Q: The target is an ABM domain-containing protein: MIKVVAKHFMKVDRIHEFLERANELIEASLKEEGCISYGLYKDLNDSEVVTMIEEWKDMAALDNHKASEHFKRIVPSLNEFYEREGEINVYREI

The starting nanobody, numbered sequentially along its chain, is: QVQLVESGGGLVQAGGSLRLSCAASESISSIYAMGWFRQAPGPEREFVATIFIIDGSTYYRNSVKGRFTISRDNAKNTVYLQMNNMKPEDTAVYYCAALRPARSRKSGPSSYWGQGTQVTVSS

Predicted complex (target, then binder):
Amino acid sequence: MIKVVAKHFMKVDRIHEFLERANELIEASLKEEGCISYGLYKDLNDSEVVTMIEEWKDMAALDNHKASEHFKRIVPSLNEFYEREGEINVYREI
Amino acid sequence: QVQLVESGGGLVQAGGSLRLSCAASESISSIYAMGWFRQAPGPEREFVATIFIIDGSTYYRNSVKGRFTISRDNAKNTVYLQMNNMKPEDTAVYYCAALRPARSRKSGPSSYWGQGTQVTVSS
Repeated sequence: MIKVVAKHFMKVDRIHEFLERANELIEASLKEEGCISYGLYKDLNDSEVVTMIEEWKDMAALDNHKASEHFKRIVPSLNEFYEREGEINVYREI
Repeated sequence: QVQLVESGGGLVQAGGSLRLSCAASESISSIYAMGWFRQAPGPEREFVATIFIIDGSTYYRNSVKGRFTISRDNAKNTVYLQMNNMKPEDTAVYYCAALRPARSRKSGPSSYWGQGTQVTVSS
């Protein structure tokens, strides 16, 4: 199982629009064969921060996700909502 | 399916106040965020305010900070926009919007809009 934690720093006056676009990504991603979970989380201590937390069966499933139509269309379109560059970390359960 | 109904629009003098209401057809505890957008004559709809239902945190367009307050009443499945010290540039159709998580327990679309309510601020 592969876990992805993608932390984003939001333009606070664009956060509702971001959530709308991100929901489209989540819906499409949850239909992928190797997607175990895909969800957006609000940081309860930092109002600028939302984090995508994903679980994939294996690296092949994650690679297929990155190659998908919905990823290639939606993920670049989300950049306008970020105040600054975030962090993406990929983990394997040990 | 969530239906959203706005009310409370109308005509107000500059410097005056109005309160908009947005009633949801279902419990708002399953809705992740609710907010207000507005559209003046022209091509662009603009963000006004949003409240996250889980923690009550609020976000505002800079031009309305300190004048507008978004709030919720979970028992009435309703979100409010209190608009104080209103200005002619606040004149617009105000739309309620709601977002359900893609992984919500309820099926249906993740984004919902009301029909809009006209707000007019005369100078």

All structures and binding effects here are computed, and none has been checked by experiment.

The first candidate is G35Y/F52L/R103K. In CDR1, G35 grazes target H16; in CDR2, F52 rests against target I15, L19 and K42; in CDR3, R103 brushes target L30 and Y38. What happens?

A: The candidate is predicted to weaken binding greatly, and it has no reliable pose. Tyrosine may crowd H16, or leucine may cover less surface than the phenyl ring, but the edits cannot be separated. The starting design remains the parent.

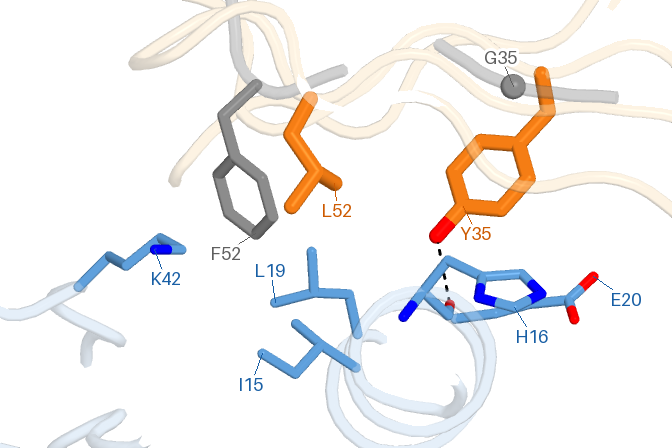
F52L and G35Y near target I15, H16, L19, E20 and K42, with old side chains gray, new ones orange and target residues blue. In every panel, a dashed line is a polar contact in that particular model; the text follows the consensus of the predictions, so the two can differ.

Q: What about S104G, at a CDR3 serine with no consistent target contact?

A: The predicted effect is negative, and the binder's placement becomes uncertain. Contacts do not explain this, though glycine might loosen the loop in this parent.

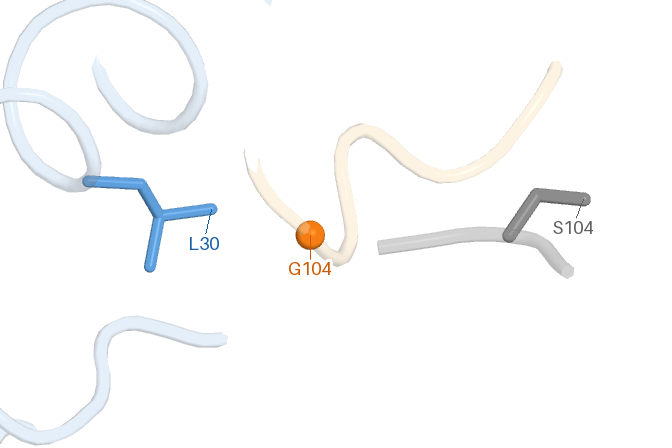
S104G near target L30, overlaid on the parent's pose.

Q: L99 in CDR3 lies against target H16, L19 and E20. How does L99F fare?

A: It is predicted to diminish binding sharply, leaving no trustworthy pose. Phenylalanine is also hydrophobic, but its rigid ring may not fit where leucine meets the target helix.

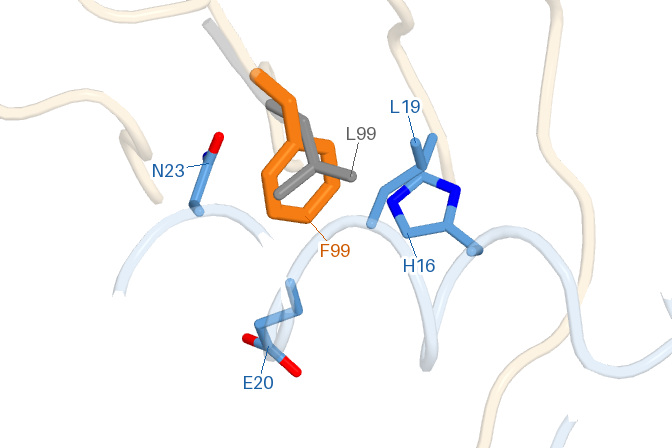
L99F beside target H16, L19, E20 and N23.

Q: R100 in CDR3 hydrogen-bonds to target N23 through its backbone. What does R100N do?

A: The predicted effect is strongly negative, with no dependable pose. Asparagine can offer the same backbone bond, so that contact is no explanation. Arginine may help shape the loop or complement the acidic target.

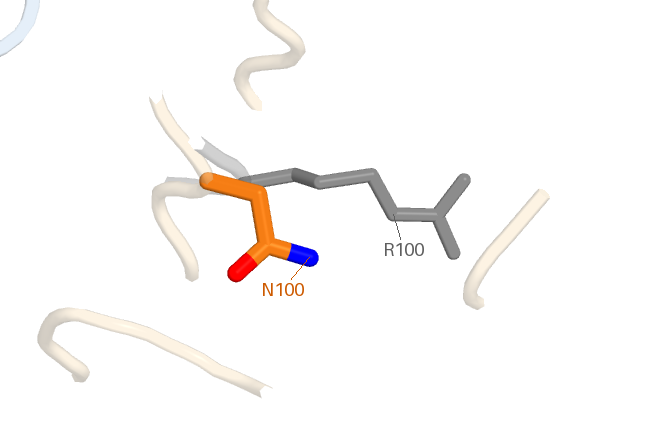
R100N, with no target residue close enough to draw.

Q: G35A adds a methyl group where the binder just reaches target H16. Does it matter?

A: It is predicted to weaken binding. Alanine does contact H16, but binder T50 loses its hydrogen bond and packing there, and framework F37 loses target E17. Even a methyl seems to disturb how the histidine sits.

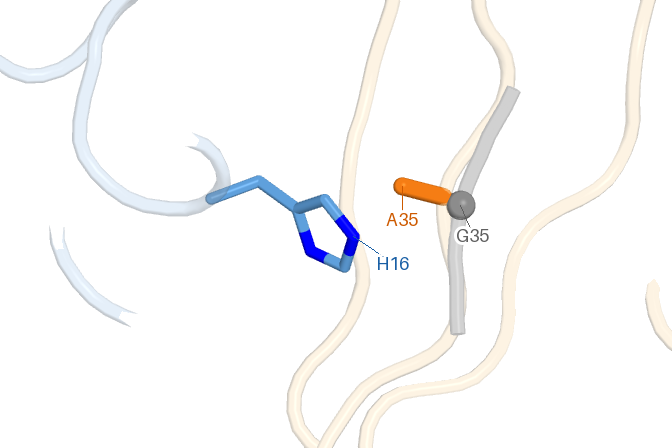
G35A beside target H16.

Q: Next is T50S/S57Y/Y59R, all in CDR2. T50 touches and hydrogen-bonds to target H16, and S57 bonds to target K42. Y59 contacts target V12, I15, K42 and S47, with hydrogen bonds to K42 and the S47 backbone. What is the result?

A: A large negative effect is predicted, and no pose is convincing. Arginine gives up the aromatic ring and puts positive charge near K42, a plausible cost, although either other edit could contribute.

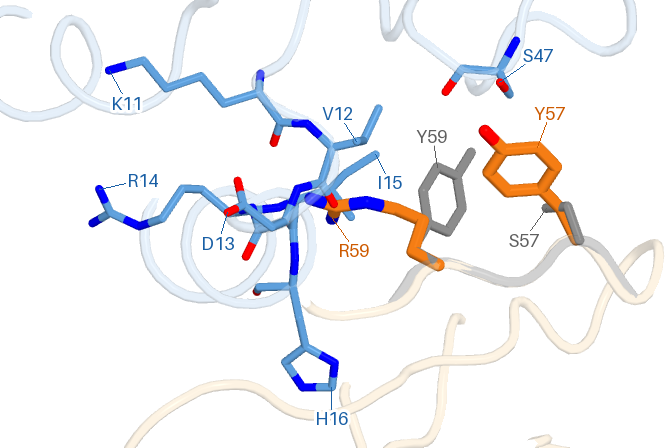
Y59R and S57Y near target V12, I15, H16 and S47, overlaid on the parent's pose.

Q: And G35T/D55Y/Y59Q? G35 skims target H16, D55 in CDR2 touches target L44 and forms a salt bridge with K42, and Y59 spans target V12, I15, K42 and S47.

A: Together they are predicted to diminish binding severely, and the complex is poorly defined. Possible crowding at H16, a lost negative charge and a missing ring are all suspects.

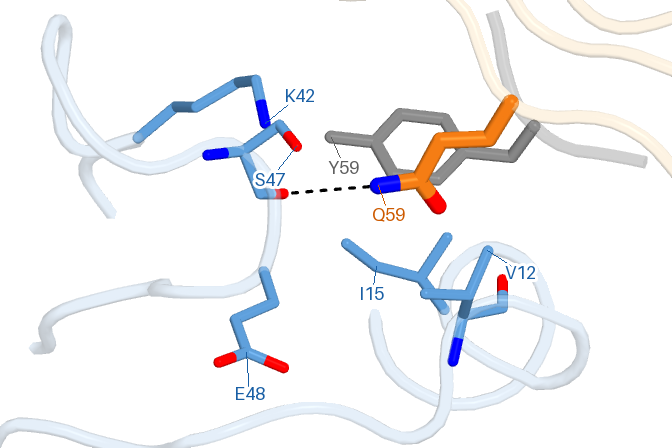
Y59Q near target V12, I15, K42, S47 and E48.

Q: F52D changes only the ring covering target I15, L19 and K42. What follows?

A: It is predicted to weaken binding substantially, with no credible pose. Aspartate might pair with lysine, but it probably leaves I15 and L19 without a hydrophobic partner and is costly to bury.

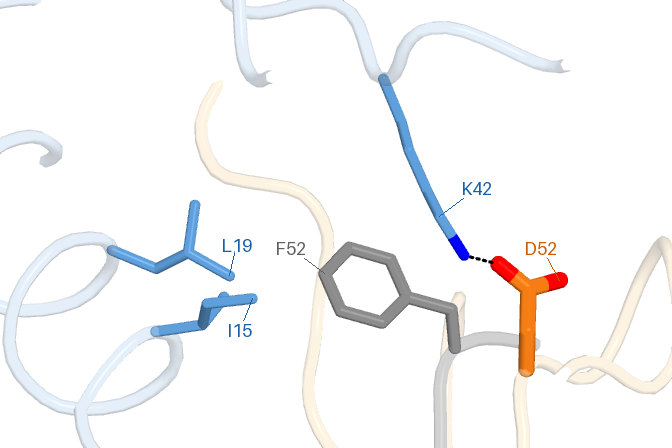
F52D near target I15, L19 and K42.

Q: Y59H swaps the tyrosine against target V12, I15, K42 and S47 for another aromatic residue. How does it compare?

A: Its predicted effect is strongly negative, and the placement is unreliable. Histidine is shorter and more polar, so it probably cannot both cover V12 and I15 and reach the S47 backbone.

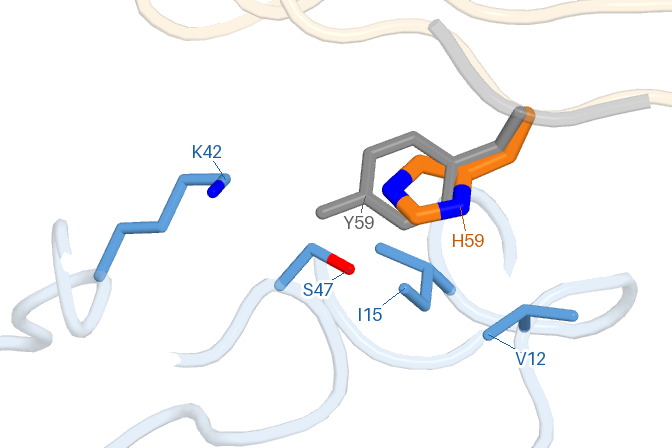
Y59H near target V12, I15, K42 and S47.

Q: A102 in CDR3 touches target I26. What does A102V bring?

A: It is predicted to strengthen binding. Valine keeps I26 and also reaches target N23 and E27, so its two extra methyl groups appear to fill space along the helix. This candidate becomes the parent.

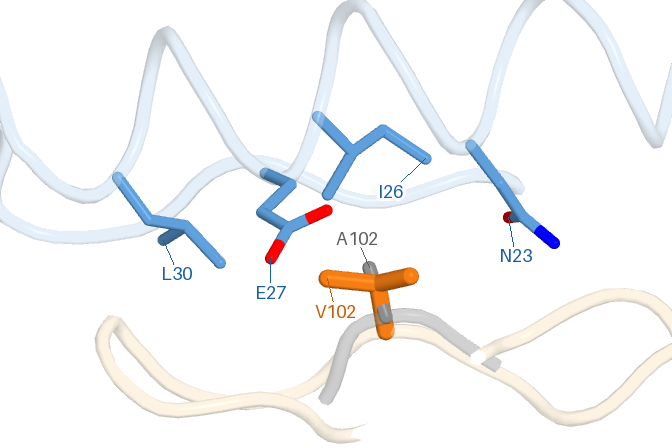
A102V beside target N23, I26, E27 and L30.

Q: Consider D55F/S104L/S111G. D55 pairs with target K42 and touches L44. In CDR3, S104 now grazes target L30, and S111 contacts and hydrogen-bonds to target E20. What is predicted?

A: The combination is predicted to diminish binding greatly, and no clear pose emerges. It removes the side chains serving two charged target residues, which may be the cause, though no edit is isolated.

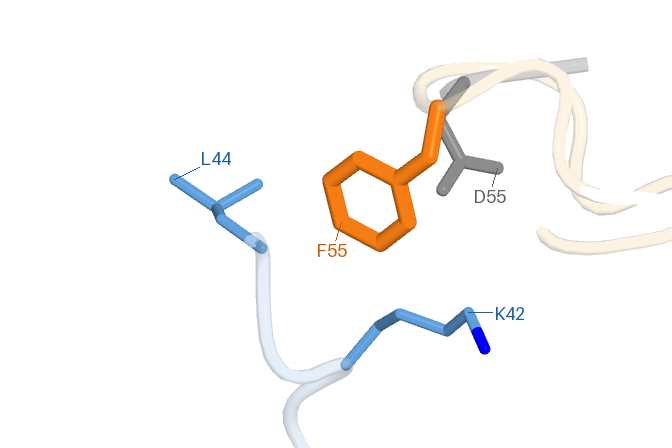
D55F near target K42 and L44.

Q: What about A33V/P101I/S104G? A33 in CDR1 lightly touches target H16 and L19, P101 in CDR3 has no lasting contact, and S104 brushes target L30.

A: This set is predicted to boost binding. V33 and I101 both settle against target L19, and the V102 backbone gains a hydrogen bond to target N23, while G104 still only grazes L30. Binder Y32, T50 and Y59 lose packing with target L19, H16 and K42, respectively.

Better hydrophobic cover of L19 is a likely reason, but no single edit can take the credit. S104G was unfavorable alone in an earlier parent, so it may depend on context or simply be outweighed. All three edits pass into the new parent.

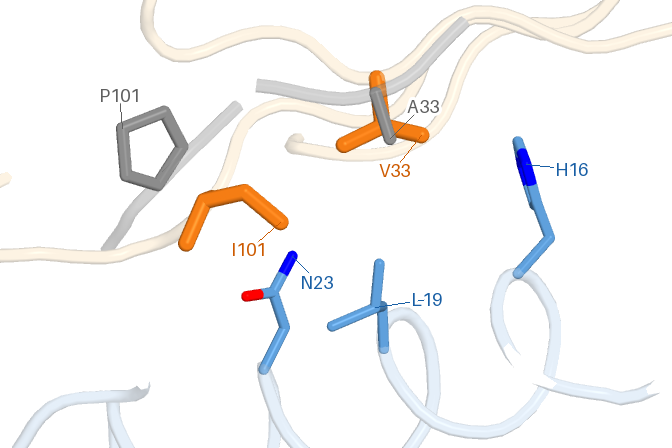
A33V and P101I near target H16, L19 and N23.

Q: F52Y/L99H/I101W alters three residues that meet target L19. F52 also contacts target I15 and K42, and L99 target H16 and E20. How does it do?

A: The predicted effect is heavily negative, without a reliable pose. Added polarity and bulk probably suit this hydrophobic cluster poorly, though the damage cannot be apportioned.

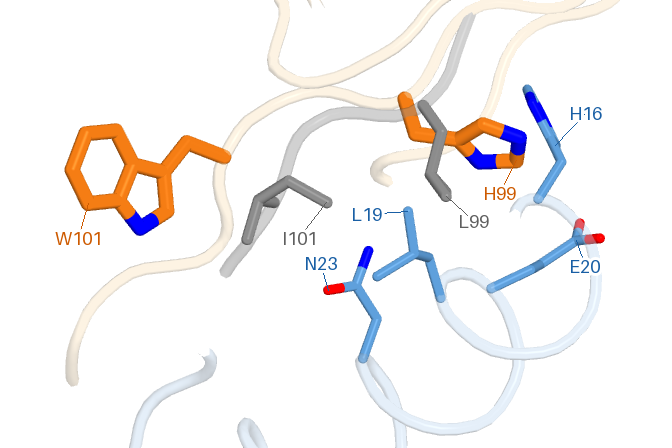
L99H and I101W near target H16, L19, E20 and N23, overlaid on the parent's pose.

Q: T50 still hydrogen-bonds to target H16. What comes of T50I?

A: It is predicted to weaken binding markedly. Isoleucine contacts target I15 and H16 but has no hydroxyl for the bond. Binder I101 also loses target L19, and V102 its bond to target N23, suggesting that the larger side chain shifts the binder.

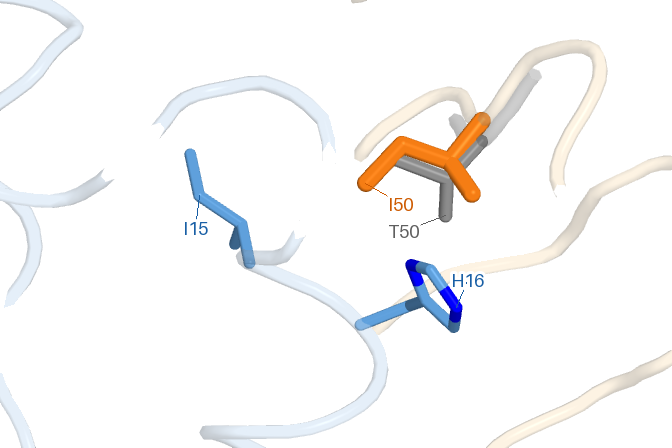
T50I beside target I15 and H16.

Q: Y32 in CDR1 no longer has a persistent target contact. What does Y32Q change?

A: The predicted effect is about neutral. Glutamine makes no regular contact either, and with V33 and I101 covering target L19, the ring seems dispensable. The parent keeps Y32.

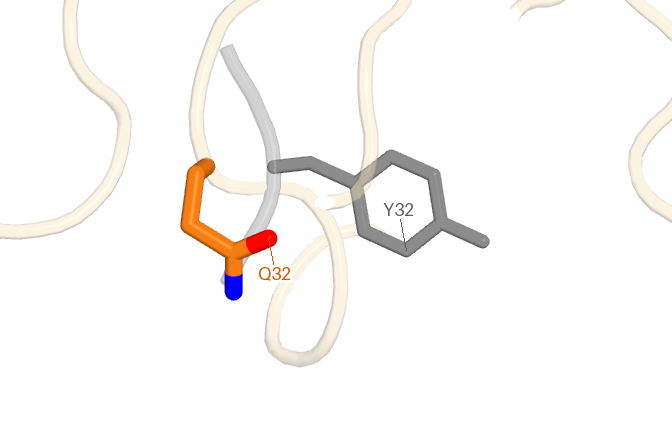
Y32Q, with no target residue near enough to show.

Q: Take F52Y/S57G/G104I. F52 lies against target I15, L19 and K42, S57 hydrogen-bonds to K42, and G104 skims target L30. What happens?

A: The candidate is predicted to diminish binding steeply, and its pose is uncertain. It adds a hydroxyl at a hydrophobic patch, removes one beside K42 and may stiffen CDR3. Both candidates containing F52Y fare poorly, but both carry other edits.

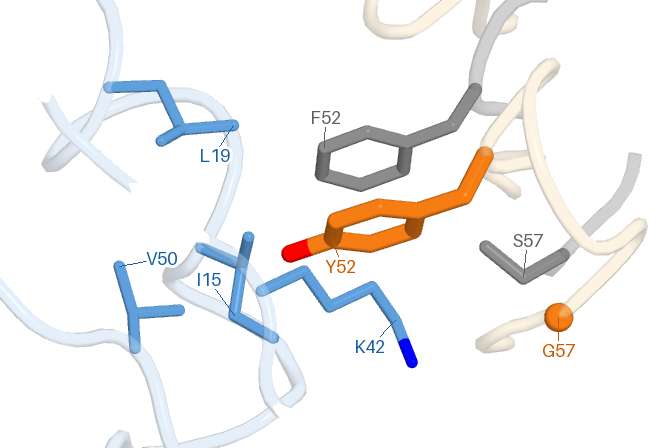
F52Y and S57G near target I15, L19, K42 and V50.

Q: D55P replaces the aspartate in the salt bridge with target K42. What is its effect?

A: The predicted effect is large and negative, with no well-supported pose. Losing the charge is a reading consistent with the candidates carrying tyrosine or phenylalanine here, although proline could also distort CDR2.

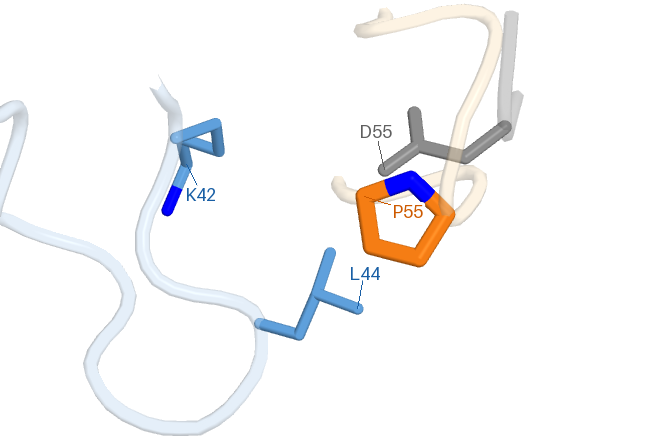
D55P near target K42 and L44.

Q: How about F52N/R100I/V102Y? F52 covers target I15, L19 and K42. The R100 and V102 backbones bond to target N23, and V102 sits against N23, I26 and E27.

A: These edits are predicted to weaken binding considerably, and the binder finds no definite position. Asparagine sacrifices hydrophobic surface, isoleucine may reshape the loop, and tyrosine may overfill valine's space; any could be responsible.

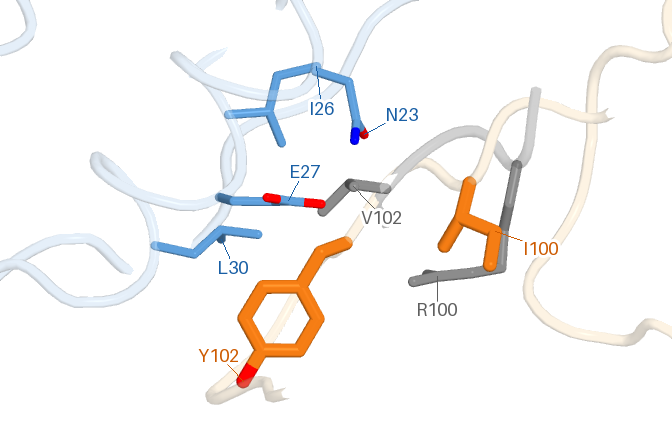
V102Y and R100I near target N23, I26, E27 and L30.

Q: And T50D/Y59W/R100D? T50 bonds to target H16, Y59 contacts target V12, I15 and S47 and bonds to the S47 backbone, and R100's backbone bonds to target N23.

A: The predicted effect is strongly negative, again without a trustworthy pose. Two new acids may be repelled by the target's acidic helix, and tryptophan lacks tyrosine's hydroxyl, but their shares are unknown.

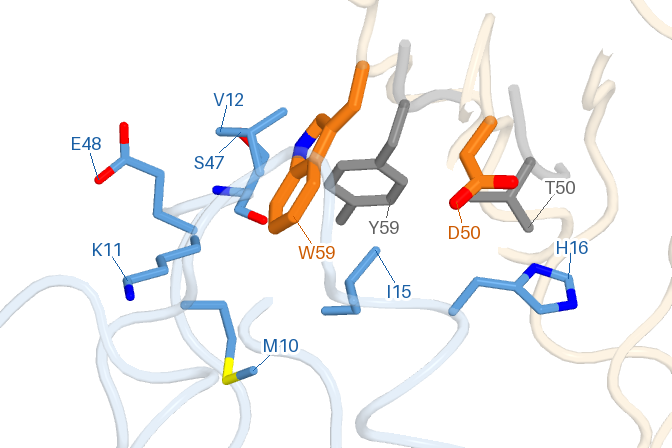
Y59W and T50D near target V12, I15, H16, S47 and E48.

Q: Which design comes out best overall?

A: The one carrying A33V/P101I/A102V/S104G. It is predicted to bind much more strongly than the start, with moderate confidence in the modelled interface. Its sequence is: QVQLVESGGGLVQAGGSLRLSCAASESISSIYVMGWFRQAPGPEREFVATIFIIDGSTYYRNSVKGRFTISRDNAKNTVYLQMNNMKPEDTAVYYCAALRIVRGRKSGPSSYWGQGTQVTVSS

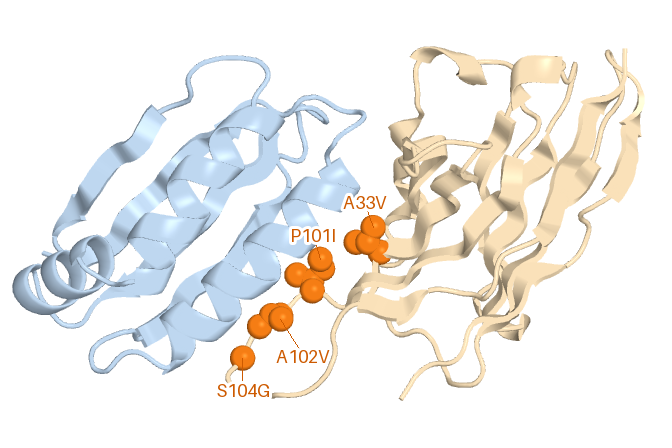
The final complex, with the target pale blue, the binder pale orange and side chains that differ from the start as orange spheres.

Q: What does this target want from a binder?

A: The predictions favor hydrophobic cover along the target helix running from I15 to L30. Binder F52 meets target I15 and L19, while V33, L99 and I101 surround L19 with aliphatic side chains. A small branched residue at binder position 102 suits target N23, I26 and E27. Framework F37 and F47 flank target H16, which appears to prefer glycine at binder position 35 and threonine's hydroxyl at 50.

Around that core, the models favor well-placed polar partners: binder D55 and S57 for target K42, Y59 for the target S47 backbone and nearby V12 and I15, and S111 for target E20. The backbones of binder R100 and V102 bond to target N23, and binder R105 bonds to the target L30 backbone.

The predictions argue against crowding target H16, putting charge at binder position 52 or a ring at 99, and replacing D55, Y59 or R100. The predicted gains come with modest aliphatic edits in CDR1 and CDR3 that leave these anchors in place.